The binder covers a patch of helices, strands and connecting loops on a BMC domain-containing protein from Bacillota, where nonpolar side chains lie among charged and polar ones. It is an antibody Fv with a heavy chain (HC) and a light chain (LC). All structures and outcomes here are computed: each verdict comes from a modelled interface, with no experiment behind it.

Target: MLNCELIHNPSPGSLQILKRKIHDRELAAYLETHRVEAVGLIQGQLAKILVAADIAEKVANVMVTEIAGSCPQHITMIAVFGSTSAVKVAIEAVQKRG

Starting design: VH: QVQLQQPGAELVKPGASVKLSCKASGYTFTGYVMHWVKQRPGRGLEWIGRIFTGPSWIKYNEKFKSKATLTVDKPSSTAYMQLSSLTSEDSAVYYCARGWTIEIDSFDYWGQGTTVTVSS VL: QAVVTQESALTTSPGETVTLTCRSSTGAVTEGHEPNWVQEKPDHLFTGLIGGTSNRLPGVPARFSGSLIGNKAALTITGAQTEDEAIYFCALVYNGLWVFGGGTKLTVL

The two are predicted to dock like this:
């Protein structure tokens, strides 16, 4: 079961929380200096999340990265970055296949 | 002001490889995507692929996946495309174009293009 | 493979409004295709005009506007000028990959 959320024009505070949980240092640095139009958040079991990441990258013009956090019983989260329309396409495709 | 500098021409032999450069200036190189586009007369434009110049995330058009290799050199703010196993079908003008911000993906600034001529 | 189709040529006059269209072989063009418009002038001078359907890119004159009309993406030039004589390409995203149209040669007489 995957939980999917979309943040439009994320607030400075929500972005700060997000940036602290991104292990990719180059992406985190990018987010310090650029506006973020949309963020898709997809959370679930690791196997389903790996499938969701693959679907998102294949169906939409987005970047996908893992969001670090507590992980009891292999629950993980990915973030999907792009335009609002691109992120919506990614989330819809993930929900239809997953 | 944003500029993408490409060499004007490359003359190469069939079967060889060539590495095309695109030197960026006037903006924070690592904050953007670099697209590569092929133009042949009468054939319009073909998108080759893109590389996110910060994180090394690359996406290729499947048609070019075995032909093109995209890289960047962050200290020199330069993007590269290597074309391998050249044939006459690879004779074209190749452009770099800056794109994709988190806000809007685009092809906003373009280089002048490098004309690659493959001849025996 | 998806095909993006544009008018091959259009003619207009200075001061007139002209609309170029961009059609998808897969169906209606939507915001999810991220329609882009690019201008090519002589000597390989390419300039981005529109991204994300309707967003004017840096330095682009206000006479250029982008939209979705019917099932197509559209570039409208309101009050065309002689310097607008050029080839105009649209680009659409399919499965995360960009596809360019064949280009429209706009003549301004």
């Amino acid at each position: 079961m995957l939980n999917c959320e979309l943040i439009h024009n994320p607030s400075p505070g929500s972005l700060q929380i997000l940036k602290r949980k991104i292990h990719d240092r180059e992406l985190a640095a990018y987010l310090e200096t650029h506006r973020v139009e949309a963020v898709g958040l997809i959370q679930g079991q690791l196997a389903k999340i790996l499938v969701a990441a693959d679907i998102a990258e294949k169906v939409a013009n987005v970047m996908v990265t893992e969001i670090a956090g507590s992980c009891p019983q292999h629950i993980t989260m990915i973030a999907v970055f792009g335009s609002t329309s691109a992120v919506k396409v990614a989330i819809e495709a993930v929900q239809k296949r997953g | 002001q944003v500029q993408l500098q490409q060499p004007g021409a490359e003359l190469v032999k069939p079967g060889a490889s060539v590495k095309l450069s695109c030197k960026a200036s006037g903006y924070t190189f690592t904050g953007y995507v670099m697209h590569w586009v092929k133009q042949r007369p009468g054939r319009g434009l073909e998108w080759i692929g893109r590389i996110f110049t910060g994180p090394s995330w690359i996406k290729y058009n499947e048609k070019f996946k075995s032909k093109a290799t995209l890289t960047v050199d962050k200290p020199s703010s330069t993007a590269y495309m290597q074309l391998s196993s050249l044939t006459s079908e690879d004779s074209a003008v190749y452009y770099c174009a800056r794109g994709w911000t988190i806000e809007i993906d685009s092809f906003d600034y373009w280089g002048q293009g490098t004309t690659v001529t493959v001849s025996s | 493979q998806a095909v993006v189709t544009q008018e091959s040529a259009l003619t207009t006059s200075p001061g007139e409004t002209v609309t170029l269209t961009c059609r998808s072989s897969t169906g209606a063009v939507t915001e999810g295709h991220e329609p882009n418009w690019v201008q090519e002038k002589p000597d390989h001078l390419f300039t981005g005009l529109i991204g994300g359907t309707s967003n004017r890119l840096p330095g682009v004159p206000a006479r250029f506007s982008g939209s979705l009309i019917g099932n197509k993406a559209a570039l409208t030039i309101t009050g065309a000028q002689t310097e607008d004589e050029a080839i105009y390409f649209c680009a659409l995203v399919y499965n995360g990959l960009w596809v360019f149209g064949g280009g429209t040669k706009l003549t301004v007489l």

Numbering runs sequentially along each chain. Binder residues carry the prefix HC or LC, and unprefixed residues belong to the target. In the starting model, HC F52, HC P55 and HC I102 pack around the helix bearing L27 and Y30, while HC W57 lies against M63, V64 and T65. Polar contacts include a salt bridge from framework residue HC K74 to E26 and a hydrogen bond from HC D105 to N61. Each step is made on the running best and compared with it.

Step 1, HC G31L/I104R, underperforms in silico. HC G31 in CDR-H1 makes backbone hydrogen bonds to Y30 and H34, and HC I104 in CDR-H3 only grazes E37. Leucine may crowd the close approach of CDR-H1, but the variant cannot be placed reliably on the target, and neither edit is tested alone.

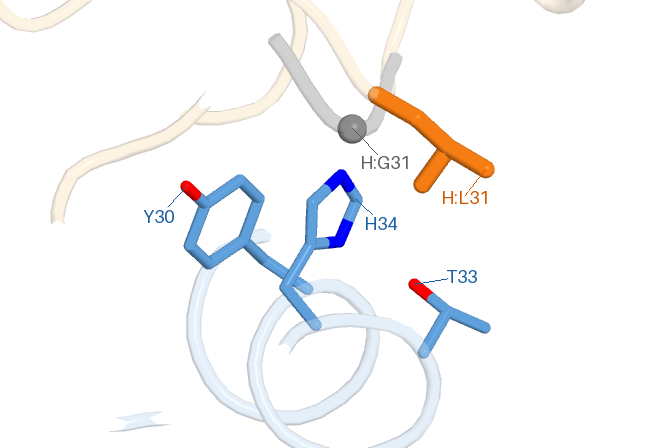
HC G31L near Y30, T33 and H34, with the old side chain gray, the new one orange and target residues blue, as in all close-ups. The close-ups each come from a single predicted structure, whose polar contacts are dashed; the text counts only contacts that most of the models share.

In step 2, HC G31Y/F52L/T101Y, the modelled interface deteriorates sharply. HC F52 in CDR-H2 originally packs against Y30 and M63, and HC T101 in CDR-H3 brushes Y30. All three edits therefore reshape the surroundings of one target ring, adding bulk twice and removing an aromatic partner. No dependable pose remains to show which matters most.

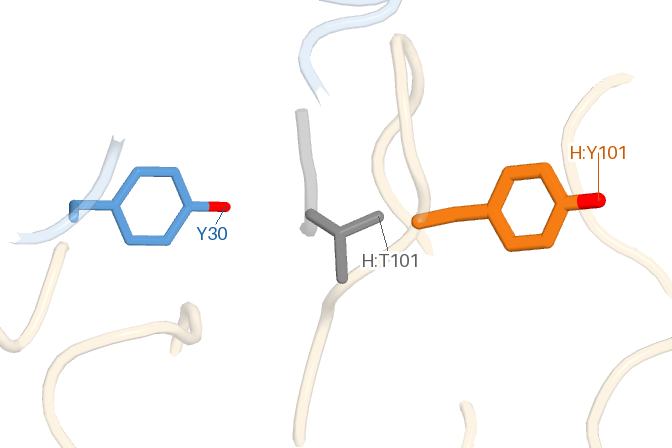
HC T101Y beside Y30, with the variant overlaid on the earlier design's pose.

Step 3 combines HC F52G with LC N95T/W98F and is inferior by the score. The CDR-L3 positions make only marginal contacts, LC N95 with K58 through A60 and LC W98 with N61. Removing the HC F52 ring from Y30 and M63 is a plausible cause, although the edits are not separated and the binding mode is uncertain.

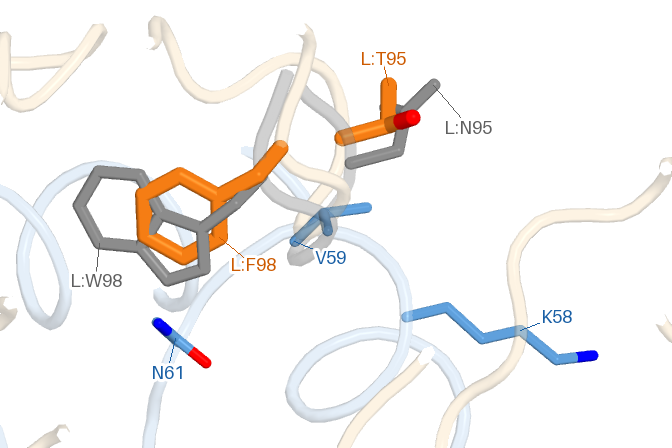
LC N95T/W98F with K58, V59 and N61.

Step 4, LC G32L, is expected to hurt. This CDR-L1 glycine lies just within reach of helical residues S85 and V89. Leucine could in principle add nonpolar contact, yet the model finds no convincing pose. The loop may rely on the conformational freedom of glycine.

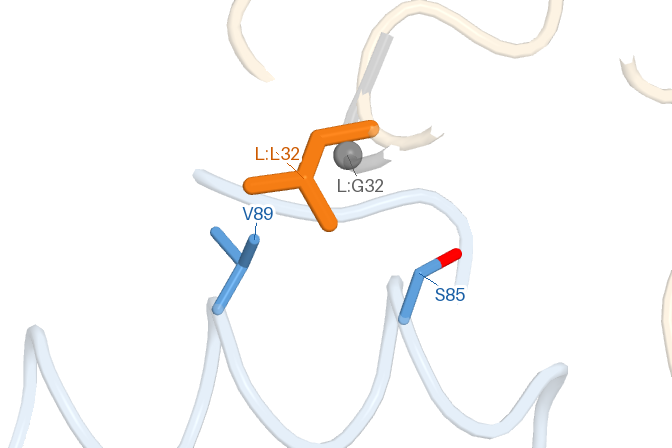
LC G32L near S85 and V89.

With HC P55E in step 5, the design underperforms heavily in silico and has no well-defined pose. The CDR-H2 proline packs against L27. Glutamate gives up the compact ring and brings negative charge near D24 and E26, so poorer packing, repulsion and a looser loop could all contribute.

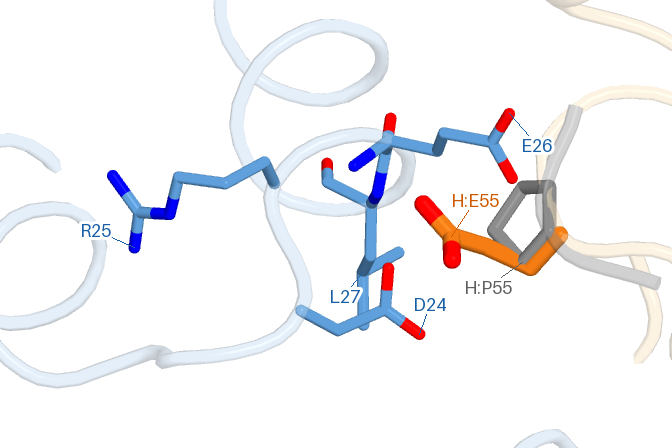
HC P55E overlaid on the earlier design's pose, with D24, R25, E26 and L27.

Step 6 joins HC G31I/G54I to LC G32P, and the modelled interface deteriorates. Three glycines are replaced: HC G31 bonds to Y30 and H34, HC G54 skirts E26, and LC G32 borders S85 and V89. Isoleucine and proline both restrict the backbone, which may distort these loops, but the placement is too uncertain to tell.

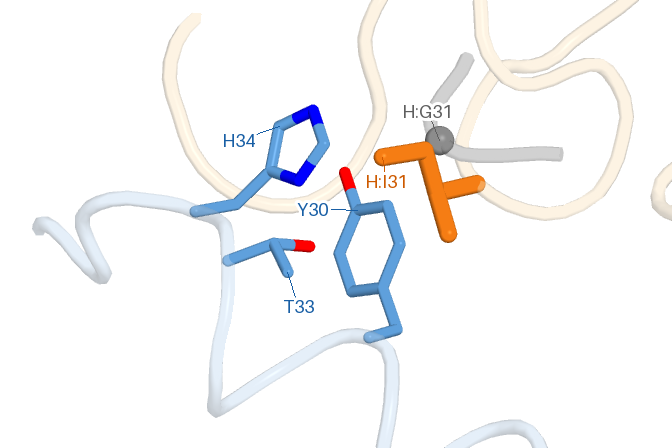
HC G31I with Y30, T33 and H34.

Step 7, HC R50Y/P55N with LC E34T, is far inferior by the score. HC R50 in CDR-H2 and LC E34 in CDR-L1 both sit at the edge of N61. A polar residue again replaces the proline against L27, consistent with step 5, though the other edits and the lack of a reliable pose leave the cause open.

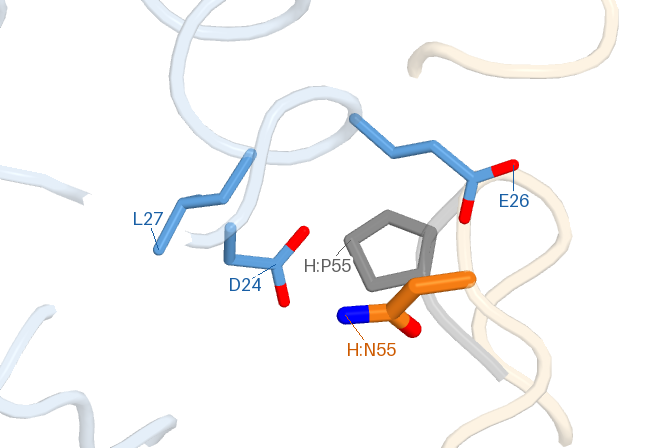
HC P55N overlaid on the earlier design's pose, with D24, E26 and L27.

HC E103D/D105L with LC G32D, step 8, is expected to hurt. In CDR-H3, aspartate shortens the side chain that lies along R35, and leucine cannot keep the side-chain hydrogen bond from HC D105 to N61. The CDR-L1 glycine is also lost. Any of these could matter, and the model yields no trustworthy arrangement.

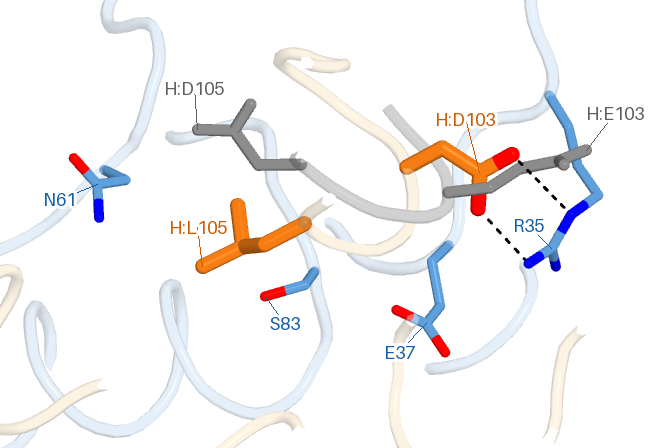
HC E103D/D105L with R35, E37, N61 and S83.

Step 9, LC E34F, underperforms by a wide margin in silico. The glutamate makes only glancing contact with N61, S83, S85 and A86. With no settled pose, the contacts do not explain the size of the loss, although a large hydrophobic ring may fit poorly in this mostly polar corner.

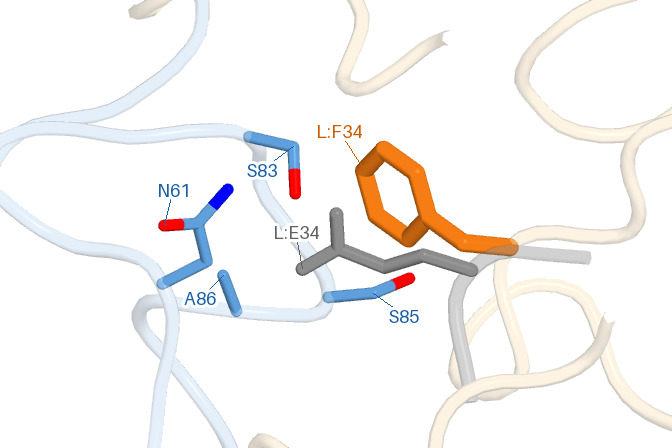
LC E34F among N61, S83, S85 and A86.

In step 10, HC I102F, the modelled interface improves greatly, and the variant becomes the running best. The CDR-H3 isoleucine packs against Y30 and V36. Phenylalanine keeps Y30 and reaches L27, L31, M63 and F81, while its backbone forms a hydrogen bond with that of E37. The ring appears to fill a hydrophobic pocket between helix and strands that isoleucine only begins to enter. Because the edit is made alone, the gain belongs to it.

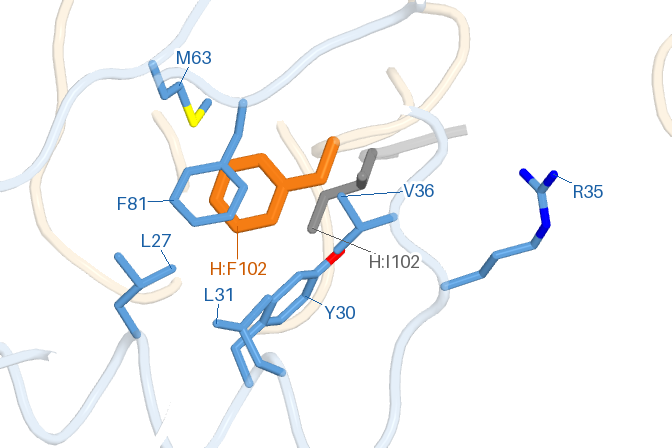
HC I102F among L27, Y30, L31, R35, V36, M63 and F81.

Step 11, HC G31S/E103V, is superior by the score and is carried forward. In the running best, HC G31 has only its backbone hydrogen bond to Y30. Serine keeps this and adds both a hydrogen bond and packing with H34, suggesting that a small hydroxyl suits the site. HC V103 still packs against R35 but gives up the salt bridge the glutamate made. Elsewhere, HC P55 gains contact with Y30 and HC F52 loses M63. The benefit cannot be assigned to either edit alone.

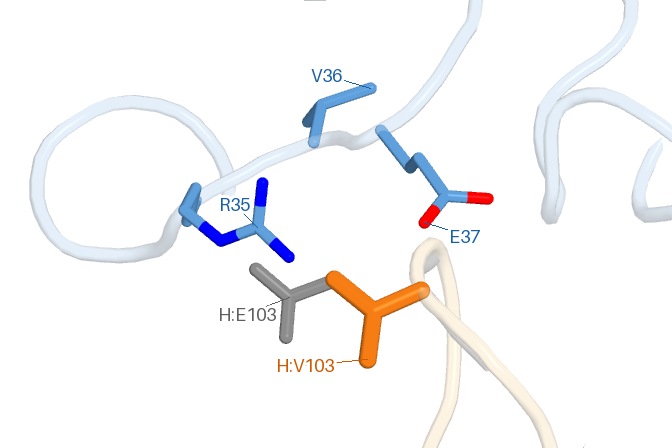
HC E103V with R35, V36 and E37.

Step 12 applies LC G32L to this running best and is expected to hurt severely. The glycine still scarcely meets S85 and V89, and with leucine the pose again becomes unreliable. The heavy-chain gains do not make this edit tolerable.

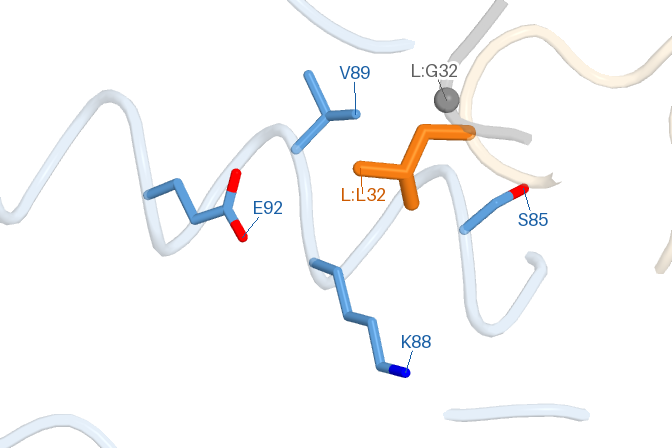
LC G32L with S85, K88, V89 and E92.

Step 13, HC T101P/I104N with LC L97Q, outperforms in silico, and all three edits enter the running best. HC N104 turns a marginal contact with E37 into a hydrogen bond, as suits an amide beside a carboxylate. HC P101 keeps the threonine's packing on Y30 and may stiffen CDR-H3. LC position 97 has no persistent target contact before or after. HC W57 gains a hydrogen bond to the V62 backbone, while packing is lost between HC P55 and Y30, HC F102 and L31, and HC V103 and R35. The new hydrogen bonds may outweigh those losses, but no edit is isolated.

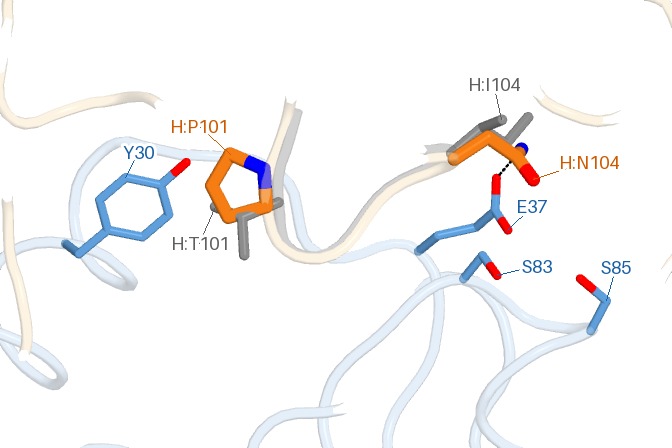
HC T101P/I104N with Y30, E37, S83 and S85.

HC P55F, step 14, is inferior by the score. Phenylalanine retains the proline's packing on E26 and L27 and adds M63, so lost contacts do not explain the result. Since polar and aromatic replacements both fare poorly, proline may matter chiefly for shaping CDR-H2.

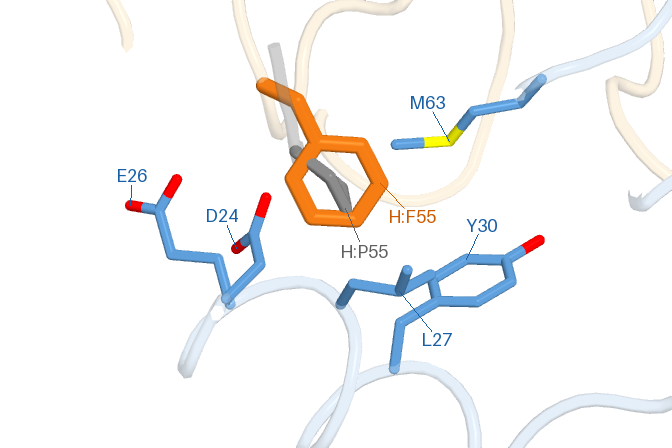
HC P55F with D24, E26, L27, Y30 and M63.

In step 15, HC S56G/W57R with LC G32L, the modelled interface deteriorates. HC W57 packs across N61, V62 and M63 and bonds to the V62 backbone. Arginine keeps only the M63 packing, instead forming a salt bridge to D24 and a hydrogen bond to the V64 backbone. HC G56 loses the serine's faint contacts, while LC L32 now packs against S85, K88 and V89. HC F52 trades Y30 for M63, HC P55 regains Y30, and HC S31 holds H34 only by a backbone hydrogen bond. The new contacts seem not to repay the lost aromatic packing, though the leucine, unfavorable alone, may also contribute.

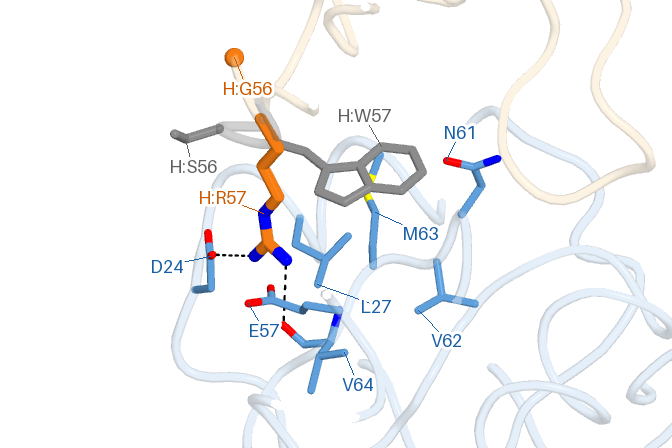
HC S56G/W57R with D24, L27, E57, N61, V62, M63 and V64.

Step 16, HC S31I with LC G32E, underperforms badly in silico, leaving no credible pose. Isoleucine removes the hydroxyl beside H34 and adds branched bulk, while glutamate replaces the glycine near S85 and V89. Both positions appear to prefer small residues, but their shares of the loss are unknown.

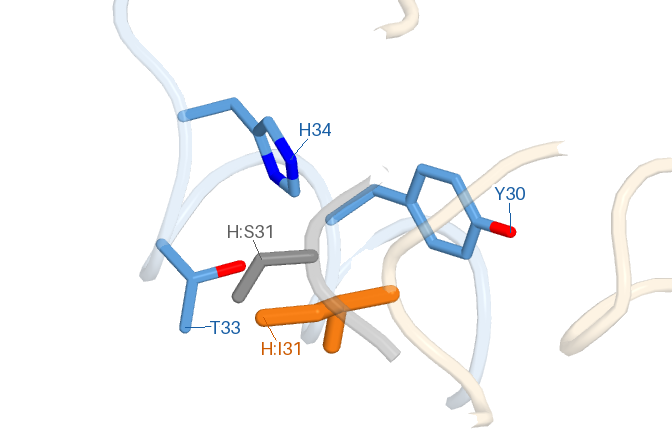
HC S31I with Y30, T33 and H34.

Step 17, HC S31N/F102D, is expected to hurt greatly. Asparagine enlarges the residue at H34, and aspartate replaces the ring that packs against L27, Y30, V36, M63 and F81. Putting a charge at this hydrophobic site is the likelier cause, although the edits are coupled and the variant's position is unresolved.

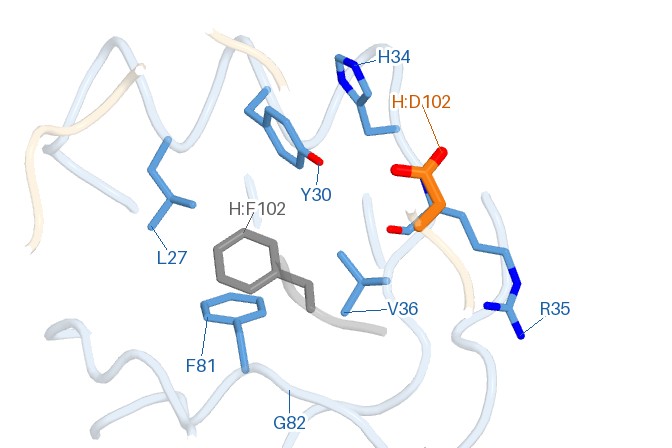
HC F102D overlaid on the earlier design's pose, with L27, Y30, H34, R35, V36, F81 and G82.

The overall best is the design from step 13, carrying HC G31S/T101P/I102F/E103V/I104N and LC L97Q. It is far superior to the start by the score, and its interface is predicted with confidence.

Final design: VH: QVQLQQPGAELVKPGASVKLSCKASGYTFTSYVMHWVKQRPGRGLEWIGRIFTGPSWIKYNEKFKSKATLTVDKPSSTAYMQLSSLTSEDSAVYYCARGWPFVNDSFDYWGQGTTVTVSS VL: QAVVTQESALTTSPGETVTLTCRSSTGAVTEGHEPNWVQEKPDHLFTGLIGGTSNRLPGVPARFSGSLIGNKAALTITGAQTEDEAIYFCALVYNGQWVFGGGTKLTVL

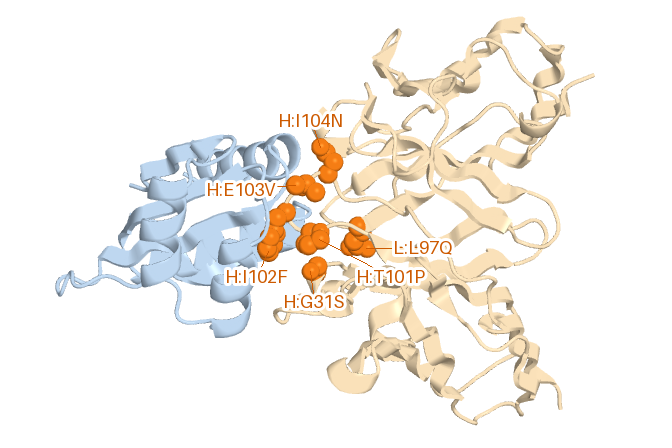
The final complex, with the target pale blue, the binder pale orange and side chains that differ from the start as orange spheres.

For this target, the predictions favor above all a phenylalanine at HC 102, seated among L27, Y30, V36, M63 and F81. Around it they favor packing on Y30 from HC F52 and HC P101, proline at HC 55 against E26 and L27, and tryptophan at HC 57 across N61 through M63. The rim suits short polar side chains, with HC S31 at H34, HC N104 at E37 and HC D105 at N61, though these preferences rest on combined edits. The best model also has HC R50 bonding to N61, HC K59 to the E57 backbone and HC K74 to E26, whereas a salt bridge to R35 appears dispensable.

The predictions disfavor charge at HC 102, bulk at HC 31, an aromatic ring at LC 34, and replacement of HC P55 or LC G32. Even positions with little target contact can be sensitive, and added contacts do not by themselves improve the modelled interface.